Client: The target is 2-amino-4-hydroxy-6-hydroxymethyldihydropteridine diphosphokinase.

Target sequence: MSPAYTRAVIALGSNLGERNDTLSAAVADLVDPPEVRLLAISPIVQTKAVGGPPGQPDFLNMVIAVETSLPPRELLDHCHAVEQKHLRVREVRWGPRTLDVDIITYGDLVSSDPELTLPHPRAAERAFVLYPWSQIDPAAQLNGERVGDLAVRAADFADLETFDGFQAPAPADSAAAKTTGAEVAPGPLERP

Starting binder: MISRRDLLRALLSFAFENGIDPSELIPIWRDTDAGLEKVAAFFRERGDEEAARAFLEEAREIAR

Predicted structure:
């Protein structure tokens, strides 16, 4: 009798630069144990560093879908171990970490545990999670709405670019949405 | 001999660096014990010998 597997959505983020391989290595580490099976990989999206001078590295974000036999807390511990592996490999120079790995959903589980809030409390507001997620699962919903619909309404949608020149799908109304609003969102899913 | 983990890392790094959608490559990684050769063959069957060679070079770097 096979163990029960639950579909989960995981978001990954890192800085662009000499760490172009960081996301690839992180995905490989996440799905290395047999308890975590890779189902789909999104495109990488790129956003400019907020408020920085020219030459600052952009953020890179992506989403994967997996099936896992790990309980939610063990999956969270696994994600944290992968984060620590990539932080531990290099000296801390700028900011406290070079890789973020966040669980967005775990099946239909709703959790209000502050250390494991599911669905992730800020995903519904972040196009850099919602858009890549919509690309691997157009039917996916978060809080009863299609994630692609949430993506185009998110404040950061206009700032997204696909990595290596792919364009994000252009919504009809956001082509001129790049105004000088002070957008301060360091890291993919940091809590306020 | 490359591990399945290192093969996936190489495959994804190569795909991302070259603007290739990795979706067609994931089943190859998942379903093969002979990993490197099967991924290289994917590129060769599509007439892209240069991509096959570049992938093999990147995979060797990652496996070090």
């Amino acid at each position: 009798m096979s163990p029960a597997y639950t579909r989960a959505v995981i978001a990954l983020g890192s800085n662009l630069g000499e760490r172009n391989d960081t996301l690839s290595a992180a995905v490989a580490d996440l799905v290395d144990p047999p308890e975590v099976r890779l189902l789909a990989i999104s495109p990488i999206v790129q956003t400019k560093a907020v408020g920085g001078p020219p030459g600052q590295p952009d953020f890179l974000n992506m989403v994967i879908a997996v099936e896992t036999s790990l309980p939610p807390r063990e999956l969270l511990d696994h994600c944290h171990a992968v984060e620590q592996k990539h932080l531990r490999v290099r000296e801390v120079r700028w900011g406290p970490r070079t890789l973020d790995v966040d669980i967005i959903t775990y099946g239909d589980l709703v959790s209000s545990d502050p250390e494991l809030t599911l669905p992730h409390p800020r995903a519904a507001e972040r196009a850099f999670v919602l858009y890549p997620w919509s690309q691997i699962d157009p039917a996916a919903q978060l809080n009863g709405e299609r994630v692609g619909d949430l993506a185009v309404r998110a404040a950061d949608f206009a700032d997204l670019e696909t990595f290596d020149g792919f364009q994000a799908p252009a919504p009809a109304d956001s082509a001129a949405a790049k105004t000088t609003g002070a957008e301060v969102a360091p890291g993919p899913l940091e809590r306020p | 001999m490359i591990s399945r983990r290192d093969l996936l890392r190489a495959l994804l790094s190569f795909a991302f660096e070259n603007g290739i959608d990795p979706s067609e490559l994931i089943p190859i990684w998942r379903d093969t014990d002979a990993g490197l050769e099967k991924v290289a063959a994917f590129f060769r069957e599509r007439g892209d010998e240069e991509a096959a060679r570049a992938f093999l070079e990147e995979a060797r770097e990652i496996a070090r």

Consultant: Every structure and binding effect here is predicted, and none is measured.

Client: Binder Leu12 touches target Ser24, Val27 and Ile41, while binder Phe16 touches target Ile44 and Met62. Do tyrosine in place of Leu12 and lysine in place of Phe16 raise binding?

Consultant: They don't; predicted binding falls sharply, and no reliable pose emerges. Tyrosine may crowd its site, while lysine brings charge to a hydrophobic patch.

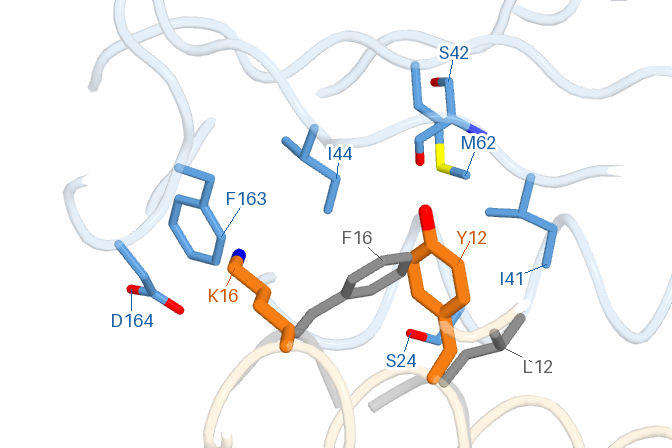
Tyr12 and Lys16 overlaid on the starting pose near Ile41, Ile44 and Met62, with old side chains gray, new ones orange and target residues blue. Throughout, dashed lines are the polar contacts of just the one model drawn; the text goes by what most predictions agree on, which may be fewer bonds.

Client: Arg5 touches target Ala28 and forms a salt bridge with Asp32. Arg9 bridges to target Asp21 and touches Ser24 and Ala25. Do valine in place of Arg5 and isoleucine in place of Arg9 help or harm?

Consultant: They greatly harm predicted binding. Val5 touches target Asp32 and Ile9 touches Ala28, but both salt bridges disappear. These short, branched side chains probably suit the acidic surface poorly.

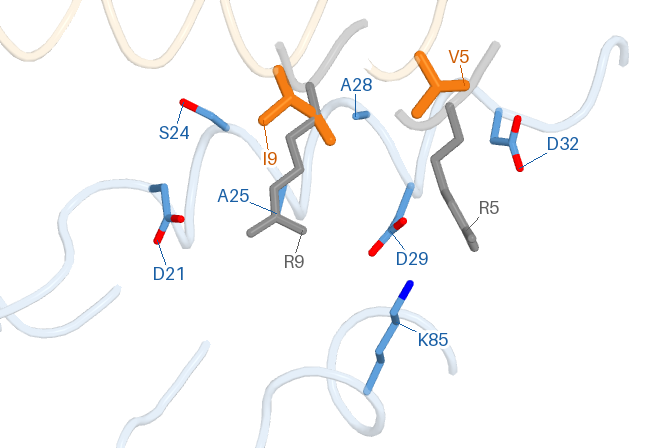
Val5 and Ile9 near target Asp21, Ala28 and Asp32.

Client: Leu8 rests on target Ala28 and Leu38. How does a variant with phenylalanine in place of Leu8, leucine in place of Arg5 and asparagine in place of Leu12 compare?

Consultant: It is expected to bind far more weakly than the incumbent, still the starting design. Its placement is uncertain, and lost charge, extra bulk or polarity against nonpolar residues could each contribute.

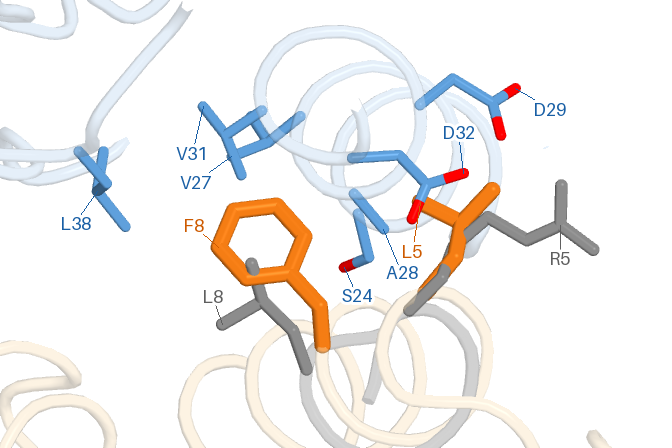
Leu5 and Phe8 overlaid on the incumbent's pose near target Ala28, Asp32 and Leu38.

Client: Consider leucine in place of Arg5, glutamate in place of Leu8 and phenylalanine in place of Ser23, which grazes target Ile41. Is binding raised, lowered or preserved?

Consultant: Predicted binding is greatly lowered, with no dependable pose. Glutamate may be costly to bury against target Leu38, though the other mutations could also matter.

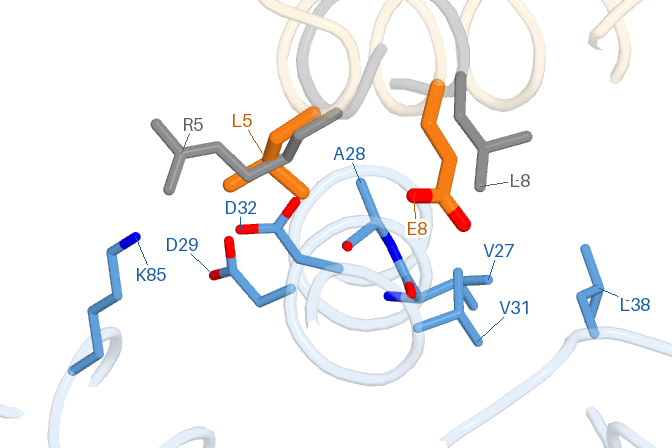
Leu5 and Glu8 overlaid on the incumbent's pose near target Ala28, Asp32 and Leu38.

Client: Ile26 lies against target Leu38 and Ile41. Do methionine in place of Ile26, leucine in place of Arg5 and methionine in place of Arg9 compromise recognition?

Consultant: Yes, predicted recognition suffers badly, and the binder finds no convincing position. Removing both salt-bridging arginines is a plausible cause.

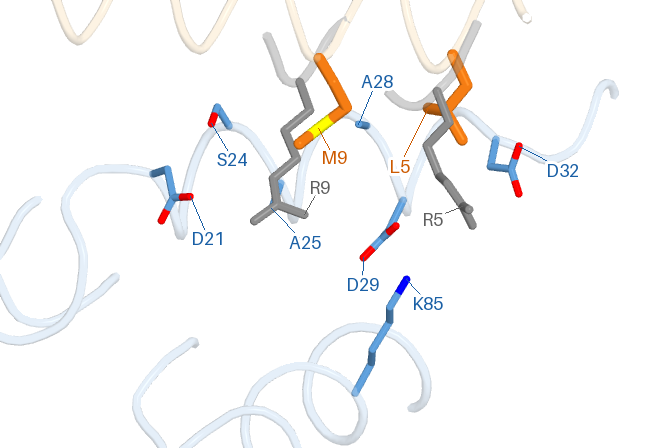
Leu5 and Met9 near target Asp21, Ala28 and Asp32.

Client: Say whether isoleucine in place of Arg5, alanine in place of Arg9 and arginine in place of Phe16 raise binding.

Consultant: They don't; computed binding drops steeply, leaving the pose unresolved. The likely trouble is that charge leaves the target's aspartates and arrives at its nonpolar Ile44 and Met62.

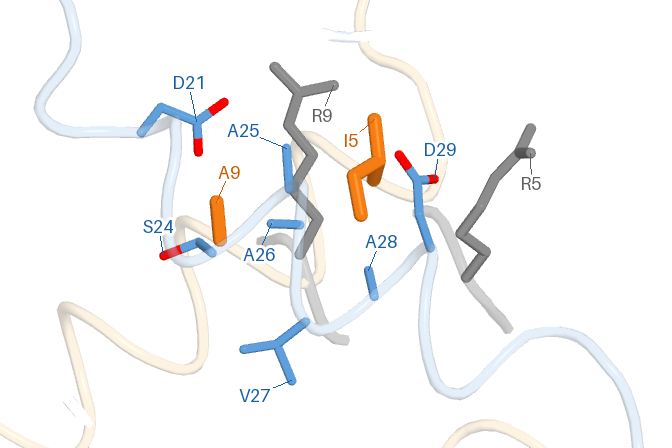
Ile5 and Ala9 overlaid on the incumbent's pose near target Asp21, Ala25 and Ala28.

Client: Tell me plainly whether glutamine in place of Leu8 and leucine in place of Phe16, both hydrophobic contacts, help or harm.

Consultant: They harm predicted binding severely, and no trustworthy complex forms. Glutamine is more polar and leucine smaller than what each replaces, so both patches may be less well covered.

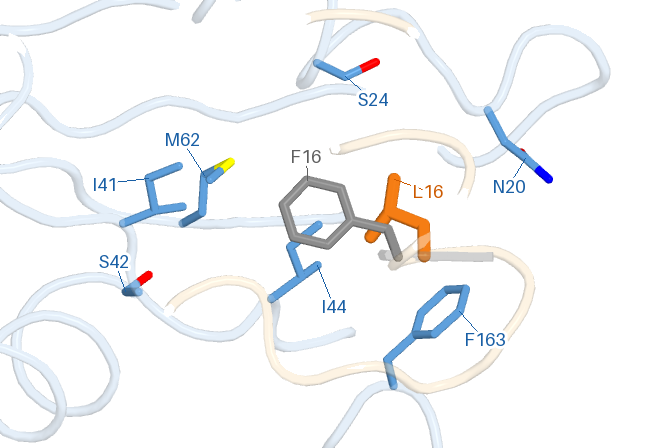
Leu16 near target Ile41, Ile44 and Met62.

Client: Pro22 touches target Ile41, and Arg30 hydrogen-bonds to target Leu38's backbone. Describe binding with arginine in place of Leu12, asparagine in place of Pro22 and lysine in place of Arg30.

Consultant: It is modelled as much weaker than the incumbent's, with no clear pose. Burying arginine beside target Val27 and Ile41 seems unfavorable, but its effect isn't isolated.

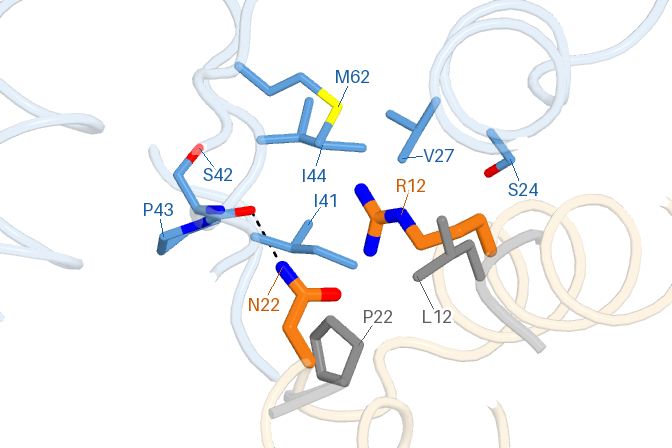
Arg12 and Asn22 near target Val27, Ile41 and Ile44.

Client: Ser13 hydrogen-bonds to target Ser24. Consider tryptophan in place of Ser13 with glycine in place of Arg5. What happens to binding?

Consultant: The prediction falls a long way. Trp13 touches target Asp21 and keeps a backbone hydrogen bond to Ser24, but Gly5 only brushes Ala28, and binder Trp29 leaves target Leu38. Glycine removes a salt bridge and may loosen the helix.

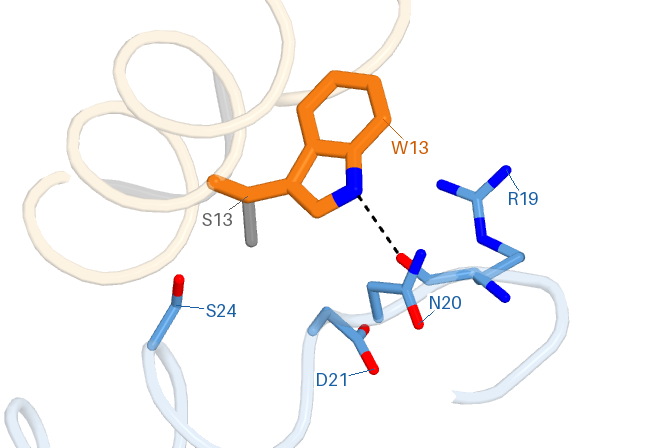
Trp13 near target Asp21 and Ser24.

Client: Phe16 covers target Ile44 and Met62, and Ser23 hardly reaches Ile41. Do tryptophan in place of Phe16 and asparagine in place of Ser23 compromise recognition?

Consultant: No, predicted recognition improves, making this the incumbent. Trp16 keeps both contacts and adds target Leu23 and Ser24, while Asn23 hydrogen-bonds to target Ile41's backbone. Binder Ser13 loses its backbone bond, and Arg5 trades its salt bridge from target Asp32 to Asp29. Broader packing and the new bond may both help.

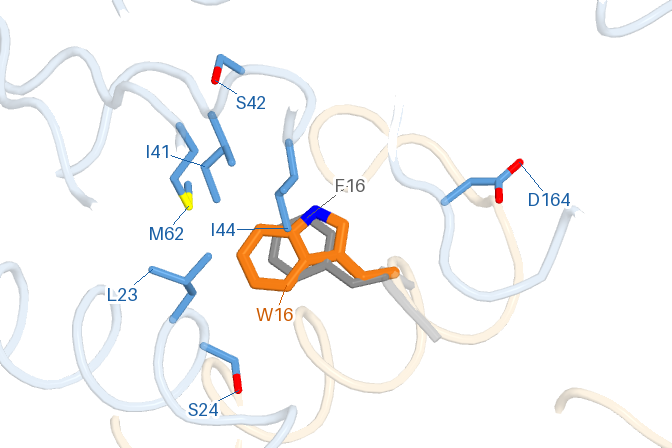
Trp16 near target Leu23, Ser24, Ile44 and Met62.

Client: Binder Asp21, in a loop, has no steady contact, while Ile26 touches target Leu38 and Ile41. Do asparagine in place of Asp21 and leucine in place of Ile26 raise binding?

Consultant: They don't; predicted binding is about flat, so neither is kept. Leu26 makes the same contacts and Asn21 touches target Phe166. Binder Gly19 and Arg30 gain hydrogen bonds to the backbones of target Gly165 and Leu39, respectively. These additions bring no evident benefit.

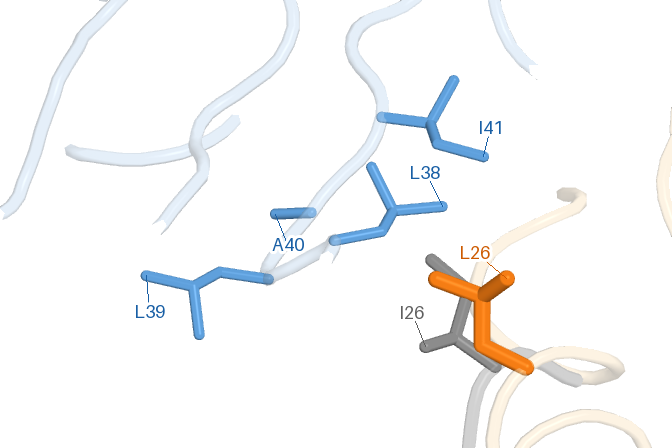
Leu26 near target Leu38 and Ile41.

Client: Asn18 has no lasting contact, and Pro22 sits on target Ile41. Do aspartate in place of Asn18 and tyrosine in place of Pro22 help or harm?

Consultant: They do considerable harm to predicted binding. Tyr22 still touches target Ile41 and Asp18 skims Gly165, so the contacts don't explain it. Proline may help shape the start of the binder's second helix.

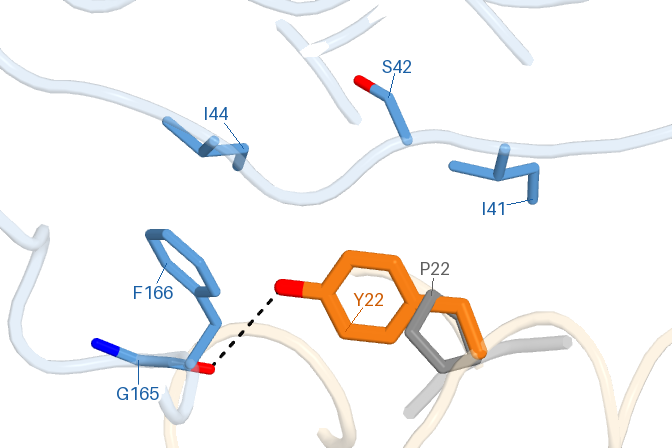
Tyr22 near target Ile41, Ile44 and Phe166.

Client: Arg9 pairs with target Asp21 but also lies near positively charged Arg19. How does the binder fare with methionine in place of Arg9 and lysine in place of Leu12?

Consultant: It is predicted to bind far less tightly than the incumbent, without a settled pose. Lysine probably suits target Val27 and Ile41 poorly, and the salt bridge goes too.

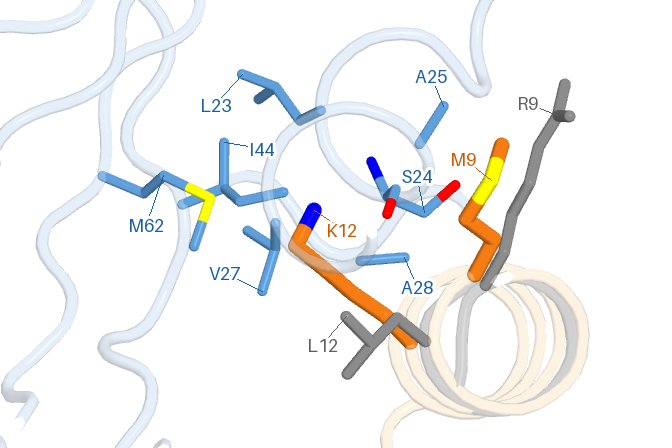
Met9 and Lys12 overlaid on the incumbent's pose near target Ser24, Ala25 and Val27.

Client: Consider glutamate in place of Arg5, now paired with target Asp29, and arginine in place of Trp16, which covers the Ile44 patch. Is binding preserved?

Consultant: No, expected binding is much lower. Glu5 faces like charges at target Asp29 and Asp32, while Arg16 abandons the patch for target Asp164. Repulsion and lost packing probably both contribute.

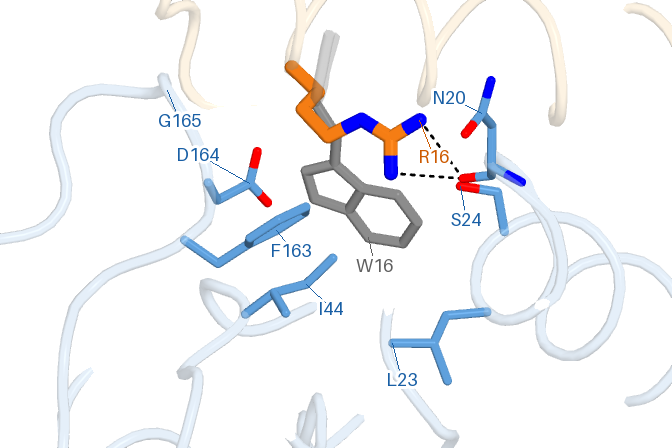
Arg16 near target Leu23, Ile44 and Asp164.

Client: Asn23 bonds to target Ile41's backbone. Do histidine in place of Asn23, leucine in place of Arg9 and tyrosine in place of Leu12 compromise recognition?

Consultant: Yes, heavily in the prediction, which yields no credible pose. That holds for every variant replacing Leu12, suggesting a snug hydrophobic site, although that residue never changes alone.

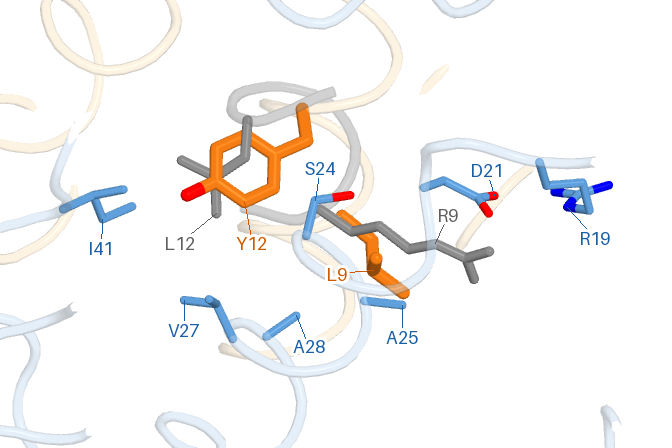
Leu9 and Tyr12 near target Asp21, Val27 and Ile41.

Client: Arg5 touches target Ala28 and Asp32 and bridges to Asp29. Does lysine in place of Arg5, with asparagine in place of binder Asp21, raise binding?

Consultant: It doesn't; predicted binding falls. Lys5 keeps the same contacts and Asn21 again touches target Phe166, so no lost contact explains it. Since Asn21 also appears in a flat variant, I suspect lysine, which offers fewer hydrogen-bond donors than arginine.

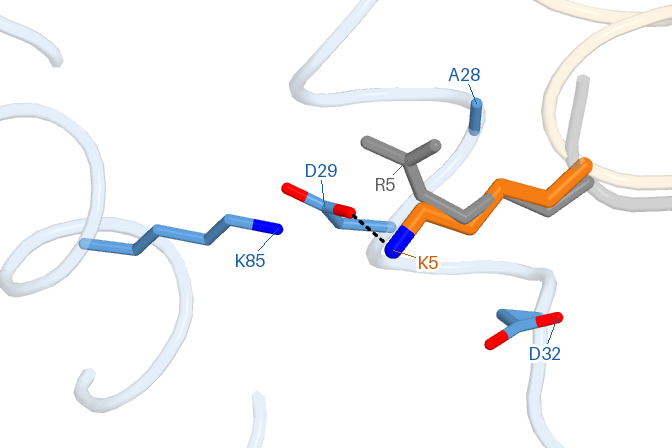
Lys5 near target Ala28, Asp29 and Asp32.

Client: Leu8 and Ile26 both touch target Leu38. Do methionine in place of Leu8 and valine in place of Ile26 help or harm?

Consultant: They harm computed binding. Met8 keeps target Ala28 but exchanges Leu38 for Val31, and the shorter Val26 loses target Ile41. Thinner coverage of that strand is a likely reason.

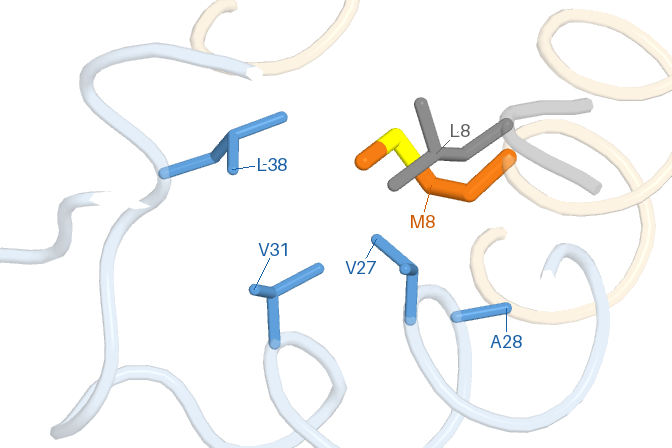
Met8 near target Ala28, Val31 and Leu38.

Client: Arg9 sits by target Arg19 and Asp21, Phe14 has no steady contact, and Ile26 touches target Leu38 and Ile41. Describe binding with glutamate in place of Arg9, methionine in place of Phe14 and leucine in place of Ile26.

Consultant: It is predicted to be tighter, so this becomes the incumbent. Glu9 still touches target Ser24 and Ala25, shedding both the salt bridge and the like-charge pairing with Arg19. Met14 makes no steady contact, and Leu26 keeps both partners. Binder Arg5 and Arg30 gain bonds to the backbones of target Ala25 and Leu39, respectively, while Ser13 loses its bond to target Ser24 and Trp29 leaves target Val31. Relieved repulsion may help, but no single mutation can take the credit.

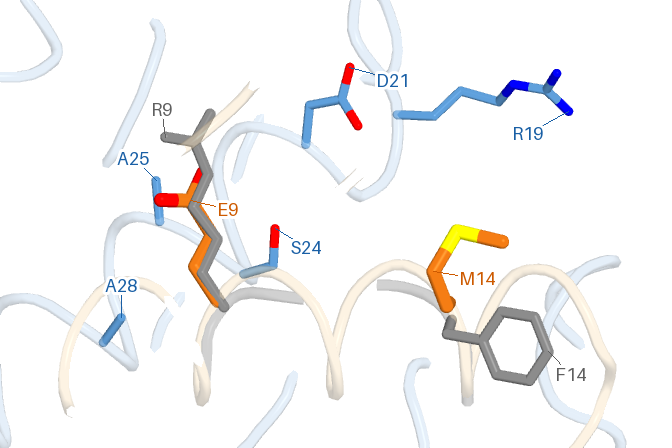
Glu9 and Met14, with target Arg19, Asp21, Ser24 and Ala25.

Client: Which design is best overall?

Consultant: That last one, carrying Glu9, Met14, Trp16, Asn23 and Leu26. Its modelled interface is confident, and its predicted binding is far better than the starting design's.

Final binder: MISRRDLLEALLSMAWENGIDPNELLPIWRDTDAGLEKVAAFFRERGDEEAARAFLEEAREIAR

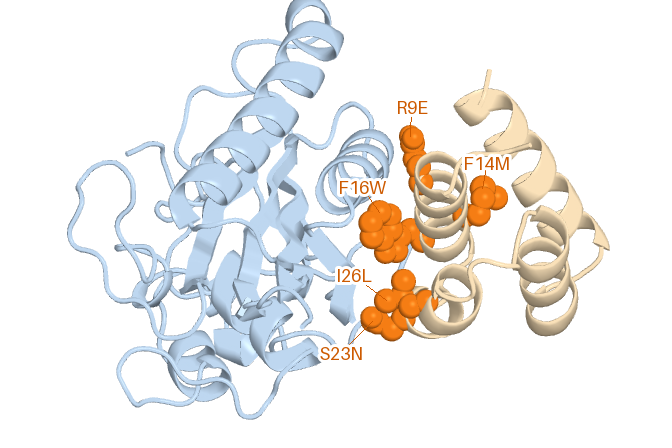
The final complex, with the target pale blue, the binder pale orange and side chains that differ from the start as orange spheres.

Client: What does this target want from a binder?

Consultant: The predictions favor a hydrophobic center: leucines at binder positions 8, 12 and 26 against target Ala28, Val27, Leu38 and Ile41, proline at 22 on Ile41, and tryptophan at 16 over target Leu23, Ile44 and Met62. Isoleucine also serves at 26.

Around that center, they favor arginine at binder position 5 beside target Asp29 and Asp32, with asparagine at 23 and arginine at 30 bonding to the backbone of the target's strand. Position 9 accepts arginine or glutamate, so its salt bridge seems dispensable, though every variant with a nonpolar residue there fares badly.

Since the mutations come in groups, each preference is an inference. The predictions argue against charged or polar residues at binder positions 8 and 12, smaller or charged ones at 16, and giving up Arg5, even for lysine.